Sequence changes in a minibinder against a VOC domain-containing protein

The target is a VOC domain-containing protein from leotiomyceta.

Target sequence: MASPDSANGHKFLHTALRVTDIEKSVEFYSGLFNMKILYRRELDTATLVFLGHSDAAAPERPLMSREGVLELVAAKGKSQTIAGIGFGSTSHFIKMAFSVPDLPTTVKQLKCQNVKVVNDVGVDEFTEAVASFMDCKLTDLNSDKELRDALKPVCFVEDPNGYLIEIVQS

Starting binder sequence: RPPGDETEEELVAAALEVAREAGLLDDPEKRAEVIRRARFVKSLGDDYKKKNPDYVPVEGIAEKVAAIVASV

Predicted starting complex, target first:
Amino acid sequence: MASPDSANGHKFLHTALRVTDIEKSVEFYSGLFNMKILYRRELDTATLVFLGHSDAAAPERPLMSREGVLELVAAKGKSQTIAGIGFGSTSHFIKMAFSVPDLPTTVKQLKCQNVKVVNDVGVDEFTEAVASFMDCKLTDLNSDKELRDALKPVCFVEDPNGYLIEIVQS
Amino acid sequence: RPPGDETEEELVAAALEVAREAGLLDDPEKRAEVIRRARFVKSLGDDYKKKNPDYVPVEGIAEKVAAIVASV
Repeated sequence: MASPDSANGHKFLHTALRVTDIEKSVEFYSGLFNMKILYRRELDTATLVFLGHSDAAAPERPLMSREGVLELVAAKGKSQTIAGIGFGSTSHFIKMAFSVPDLPTTVKQLKCQNVKVVNDVGVDEFTEAVASFMDCKLTDLNSDKELRDALKPVCFVEDPNGYLIEIVQS
Repeated sequence: RPPGDETEEELVAAALEVAREAGLLDDPEKRAEVIRRARFVKSLGDDYKKKNPDYVPVEGIAEKVAAIVASV
């Protein structure tokens, strides 16, 4: 499968996340979301892992021409504070998203593998965690019919670092 | 058994038994993956419980093992 050709030639390649335990993060994304390690580098200051989905039609596509790539960065320094863990006032990153072919089955399997579900599919009331990510009061979130309708078919989970993951039915 | 009561060793052993029954263990890469996934699942649950004391896992060991093996 070739990536879509952009009419202007620009591409959005990868997004980088700081992680604490690189192997645990790799297990989450590769084991539960079927991503593969595309490239791994051990620097003196950090371990870098680039994850993506297999492309059987273009297995030799170079890293710098792939879209939908996640870069994990585990710093080797003394203080390993991760911005975005527990979402706070200093973090402006909100979420990543995956689409999956069978959302109900995926969510059940994630729960069974101890993934924290922040908000399940189809719930009538959202959690304080969702309100925090949306930067609004919970009462405003639950009274906004258009937003509630948009979020109802979506599942939110946390990755091992506390980053929010949106999961939708493809 | 209460959800989350299992030790890492118990979860690994149970996952390997189900993987053996599914015929996965003739492949040493699959064997390693089952062990790695079971340890990951235990670690993830421990971290979430430590970080969020109100977190209560609802799935028992049998459900966890089935999901682990299906994901390998």

All structures and effects on binding described here are computed predictions, not laboratory measurements.

The first variant combines D5E and K51R. Neither binder residue, Asp5 in a loop or Lys51 in helix 2, has a steady target contact. With these changes introduced, predicted affinity falls. Arg51 forms a salt bridge with target Glu158 and a hydrogen bond to the Pro160 backbone, while Glu5 makes no lasting contact. These favorable-looking interactions do not explain the decline. The starting design remains the parent sequence, the best design so far, which is replaced only when a variant improves on it.

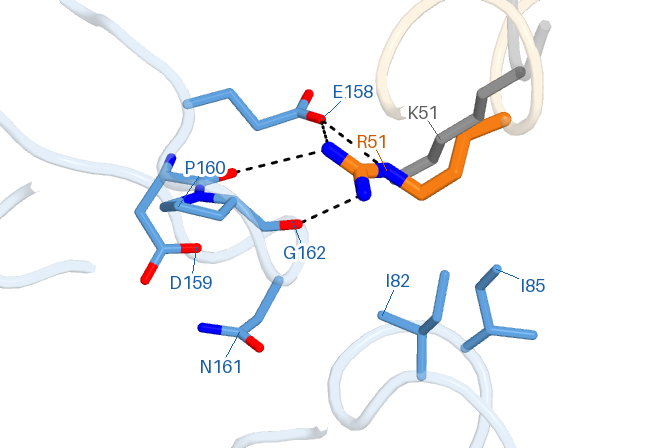
K51R near target Glu158 and Pro160, with the old side chain gray, the new one orange and target residues blue. These views use one predicted model apiece and draw its polar contacts as dashes; the text goes by what most predictions agree on, which may be fewer bonds.

N52D and G60T alter binder loop residues Asn52 and Gly60, neither steadily engaged with the target. The variant's predicted affinity increases. Asp52 forms a salt bridge with target Lys116, and binder Tyr55 and Glu63 gain contacts. The new charge pair is the likeliest cause, although Thr60 could contribute indirectly. Both changes enter the parent sequence.

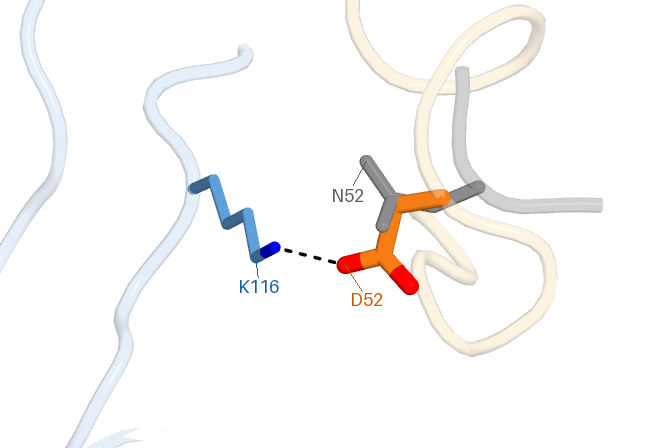
N52D beside target Lys116.

R37S and A67R replace binder Arg37 in helix 2, which pairs with target Glu27 and lies against Gly31, and Ala67 in helix 3, which rests on target Cys112. Computed affinity, with the parent sequence as reference, decreases sharply. No reliable bound arrangement emerges. Serine cannot keep the salt bridge, and arginine may crowd the space that alanine occupies.

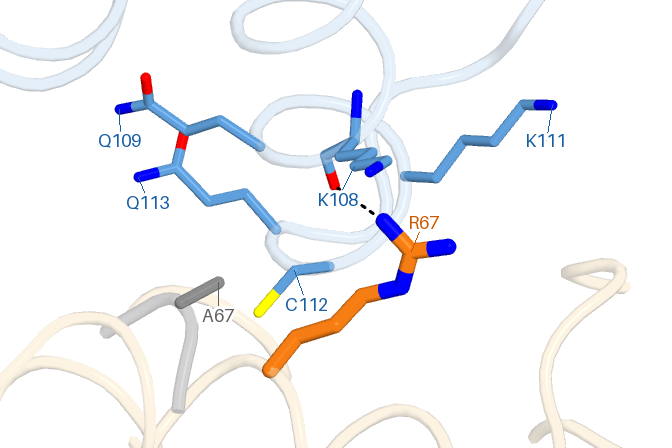
A67R near target Gln109, Cys112 and Gln113.

E59L and S71A change the binder's loop residue Glu59, which lies against target Lys111 and Cys112, and Ser71 in helix 3, which grazes Gln113. With these introduced, modelled affinity falls steeply. Leu59 contacts Cys112 and Asn114, and binder Arg37 loses its salt bridge. Removing an acid near a target lysine may shift the binder unfavorably.

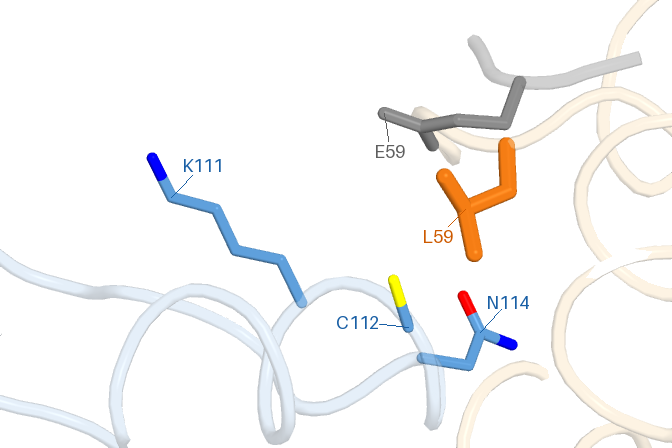
E59L near target Lys111, Cys112 and Asn114, with the old binder superimposed on the new pose.

D5E is next paired with V56K; both are binder loop positions without steady target contacts. The variant's predicted affinity increases. Neither new residue engages the target, but binder Arg37 gains a hydrogen bond to the target Glu27 backbone, and binder Leu44 trades target Asn114 for Phe28. Any effect appears indirect. Both changes are carried forward.

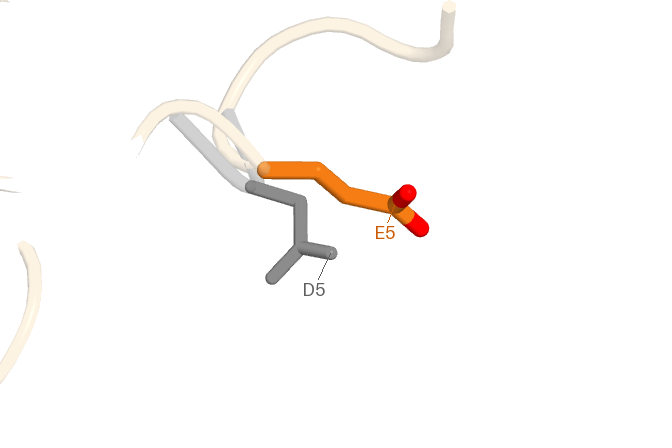
D5E, with no target residue close enough to be drawn.

E63Y and A67N alter binder helix 3, where Glu63 pairs with target Lys108 and Ala67 now touches Cys112 and Gln113. Expected affinity following these changes decreases greatly. Tyr63 only brushes Cys112, while Asn67 hydrogen-bonds to Gln113. Binder Glu59 takes over Lys108, but Arg36 and Arg37 lose contacts, suggesting that the larger side chains disturb the seating of helix 2.

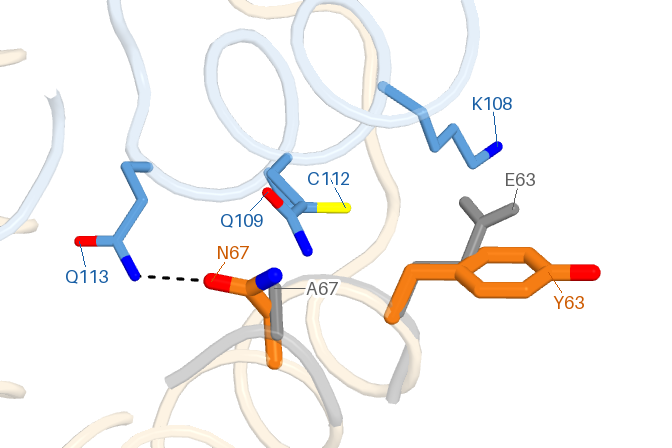
E63Y and A67N near target Lys108, Cys112 and Gln113.

D47N and Y48L fall in binder helix 2. Asp47 pairs with target Lys24, while Tyr48 covers target Asn114, Val115, Lys116 and Glu158 and hydrogen-bonds to the Glu158 backbone. With these introduced, predicted affinity falls sharply, and the binder cannot be placed with confidence. Asparagine lacks the charge and leucine lacks the ring and hydroxyl, so either loss could be responsible.

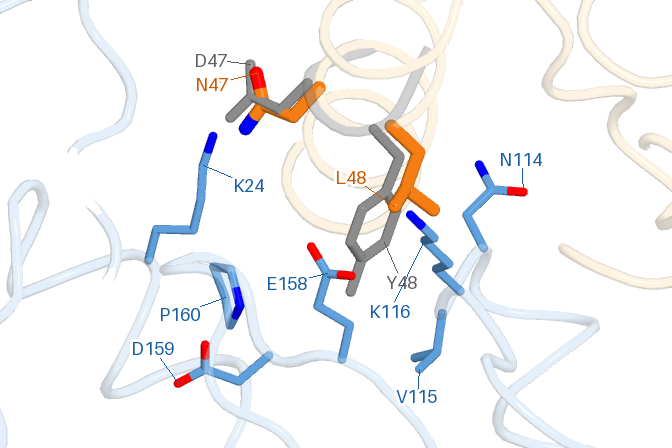
D47N and Y48L near target Lys24, Lys116 and Glu158, with the variant overlaid on the earlier pose.

S43G and A67M replace Ser43 in binder helix 2, hydrogen-bonded to target Lys24, and Ala67, which meets target Cys112 and Gln113. The variant's computed affinity decreases. Gly43 loses the hydrogen bond, and Met67 contacts Gln109 and Cys112. Glycine may loosen the helix, and methionine may be too large for this spot.

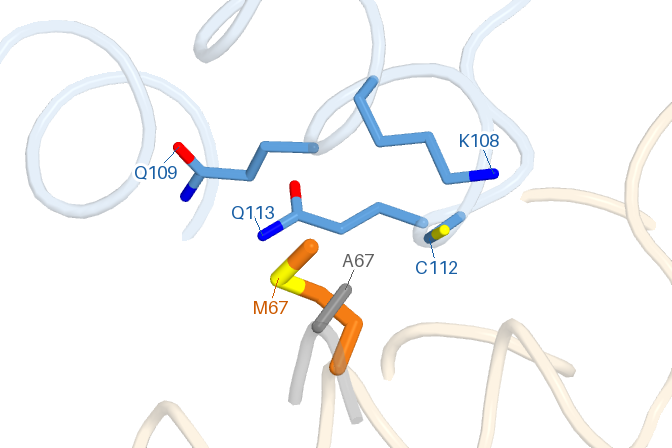
A67M near target Gln109, Cys112 and Gln113.

R36E and R37Y replace adjacent arginines in binder helix 2. Both pair with target Glu27, and Arg37 also reaches Gly31 and Gln113. Predicted affinity relative to the parent sequence decreases greatly. Glu36 makes no stable contact, while Tyr37 touches Glu27 and keeps a hydrogen bond to Gln113. The lost salt bridges, and possibly repulsion between the glutamates, probably account for the result.

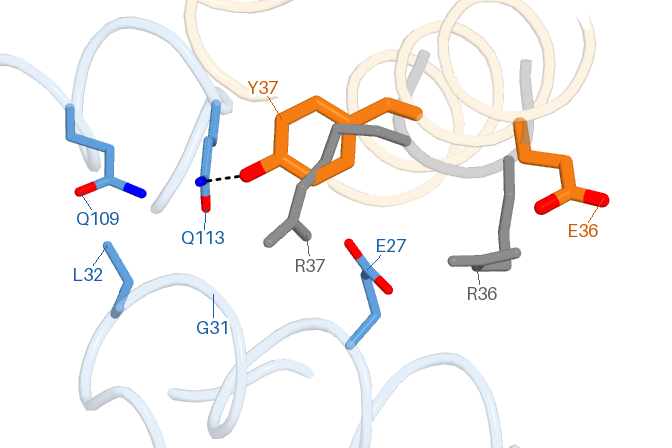
R36E and R37Y near target Glu27, Gly31 and Gln113.

R37N and D47N alter the binder residues paired with target Glu27 and Lys24, respectively. With these introduced, modelled affinity falls steeply. The complex has no dependable predicted arrangement. Neutral amides can form hydrogen bonds, but apparently cannot replace both charge pairs along this target helix.

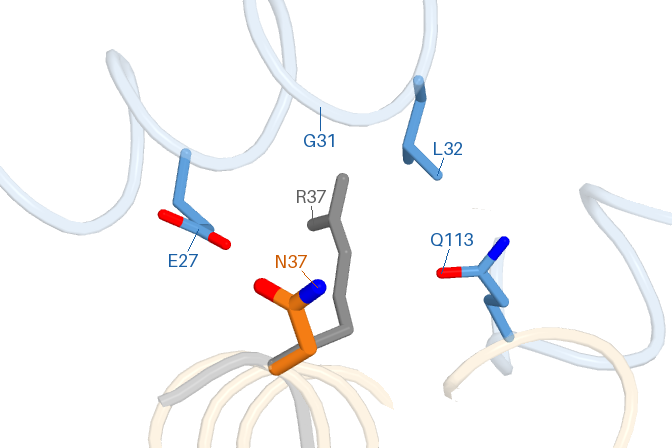
R37N near target Glu27 and Gln113, with the variant overlaid on the earlier pose.

E59D and E63T shorten binder Glu59, which touches target Lys111 and Cys112, and Glu63, the partner of target Lys108. The variant's predicted affinity decreases. Both new residues touch Cys112 but neither engages a lysine, and binder Arg36 and Arg37 lose some contact with target Glu27. The glutamates' reach may matter as well as their charge.

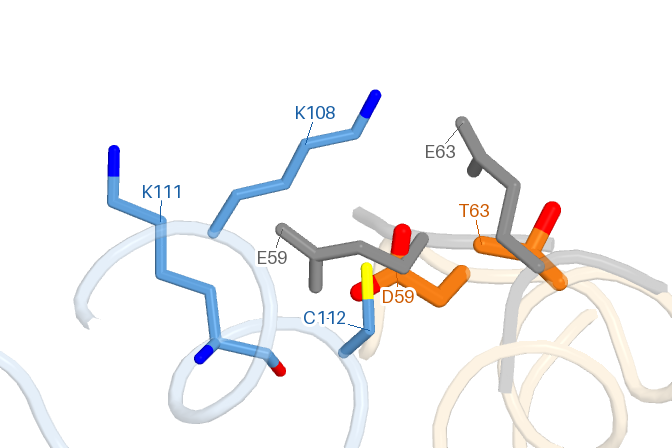
E59D and E63T near target Lys108, Lys111 and Cys112.

L44F and G45H enlarge neighbors in binder helix 2. Leu44 sits against target Phe28, Val115 and Pro160, while Gly45 grazes Asn114. Expected affinity following these changes decreases sharply. Phe44 spreads across target residues including Lys24, Glu27 and Gln113 but leaves Val115, and His45 rests on Asn114. Binder Arg36 and Arg37 lose contacts, so the added bulk may displace the helix.

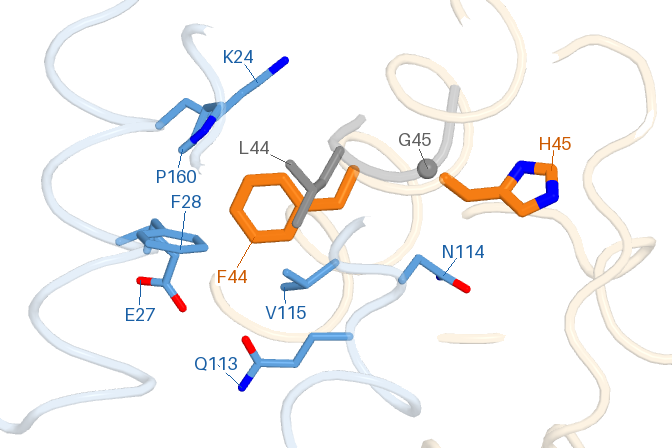
L44F and G45H near target Phe28, Asn114, Val115 and Pro160.

D47E and D52Y change the binder aspartates paired with target Lys24 and Lys116, respectively. With these introduced, predicted affinity falls. Glu47 scarcely contacts Lys24, while Tyr52 lies against Lys116 and hydrogen-bonds to target Glu158. Both original salt bridges disappear, and glutamate's extra length seems to misplace a charge that is otherwise conserved.

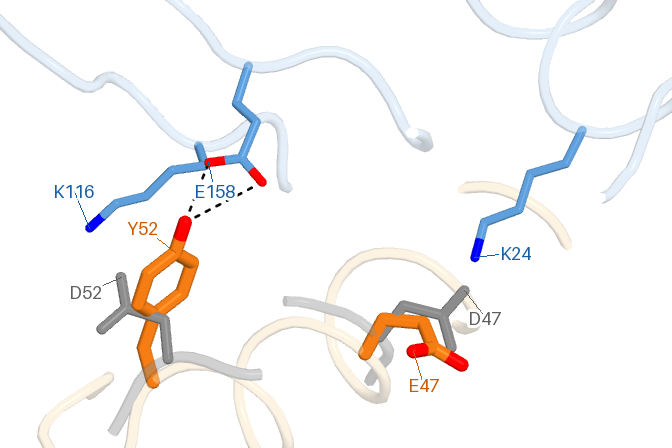
D47E and D52Y near target Lys24, Lys116 and Glu158.

L44F is next combined with G45D, again altering binder Leu44 on the target's hydrophobic patch and Gly45 beside target Asn114. The variant's computed affinity decreases greatly, and its placement is uncertain. Phenylalanine is common to both variants at these positions and may fit poorly, but both also replace the glycine, so the causes cannot be separated.

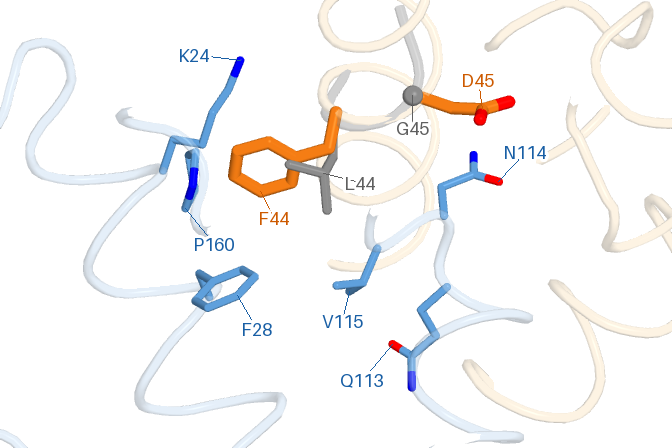
L44F and G45D near target Phe28, Asn114 and Pro160, with the variant overlaid on the earlier pose.

R37K and K42R exchange basic residues in binder helix 2. Arg37 bridges target Glu27 and Gln113, while Lys42 only skims Asn114. Predicted affinity relative to the parent sequence decreases steeply. Lys37 keeps the salt bridge alone, Arg42 remains peripheral, and binder Phe40 loses target Leu32. Positive charge seems insufficient at position 37, where arginine's branched guanidinium group supports additional hydrogen bonds.

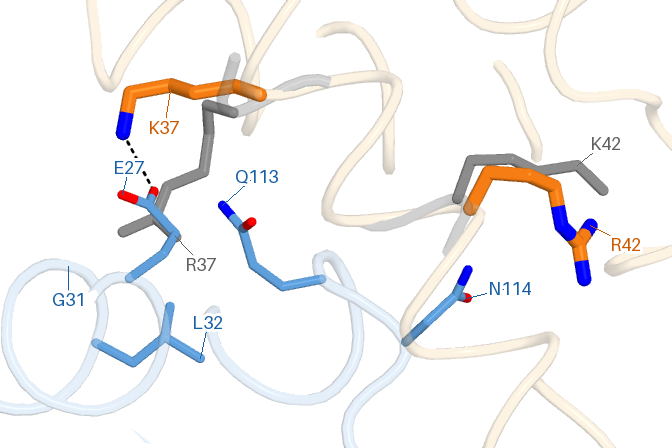
R37K and K42R near target Glu27, Gln113 and Asn114.

A14R and K51R change Ala14 in binder helix 1, which has no steady target contact, and Lys51, which now grazes target Pro160. With these introduced, predicted affinity rises. Arg14 stays unengaged, while Arg51 pairs with target Glu158 and hydrogen-bonds to the Asp159 and Pro160 backbones. These bonds may help, but similar ones accompany a decline in the first variant, so any benefit seems to depend on the surrounding sequence. Both changes join the parent sequence.

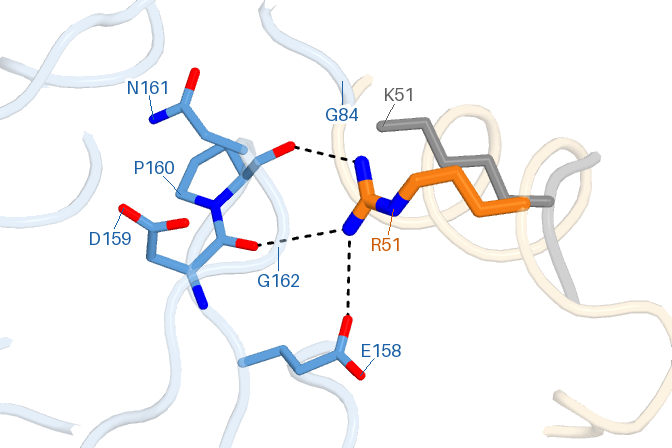
K51R near target Glu158, Asp159 and Pro160.

R37H and E59Q replace binder Arg37, which spans target Glu27, Gly31 and Gln113, and Glu59, which touches target Lys111 and Cys112. The variant's modelled affinity decreases sharply. His37 retains only the Gln113 hydrogen bond, while Gln59 bonds to the backbones of target Lys111, Cys112 and Asn114. These additions apparently do not offset the lost interactions with Glu27.

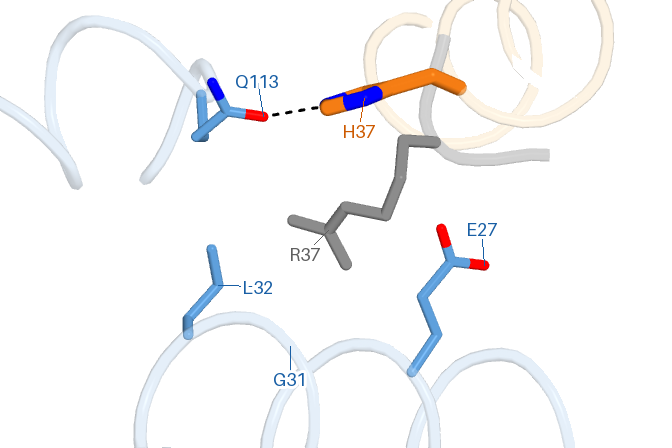
R37H near target Glu27, Gly31 and Gln113.

The best design carries D5E, A14R, K51R, N52D, V56K and G60T. It is predicted to bind far better than the starting design, and its interface is modelled with confidence.

Final binder sequence: RPPGEETEEELVARALEVAREAGLLDDPEKRAEVIRRARFVKSLGDDYKKRDPDYKPVETIAEKVAAIVASV

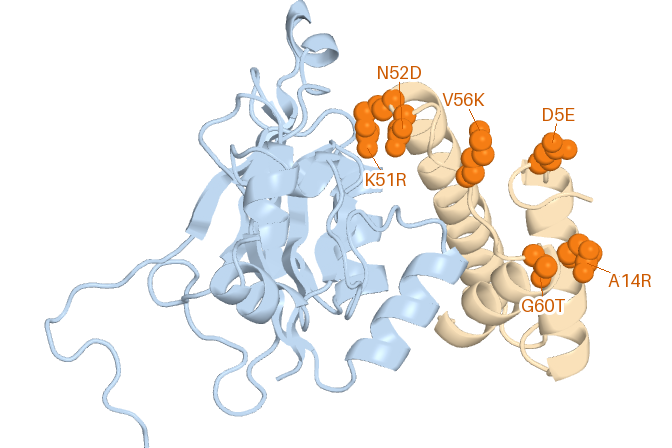
The final complex, with the target pale blue, the binder pale orange and side chains that differ from the start as orange spheres.

The predictions favor a binder whose helix 2 matches the target's charges around a hydrophobic center. Binder Arg36 and Arg37 meet target Glu27, while Ser43 and Asp47 meet Lys24. Binder Phe40 and Leu44 cover the patch formed by target Phe28, Leu32, Val115 and Pro160, with Val41 and Tyr48 lying along the target's Asn114 loop. At the edge, the favored design adds Asp52 opposite target Lys116 and Arg51 opposite Glu158, and keeps Glu59, Glu63 and a small Ala67 near target Cys112.

Because every variant carries paired changes, these individual preferences are inferences. The predictions disfavor any tested replacement of Arg37, even lysine, as well as added bulk at binder positions 44, 45 and 67, and neutralizing or resizing the acids that face target lysines. They favor preserving the central fit and adding complementary charges at its margin.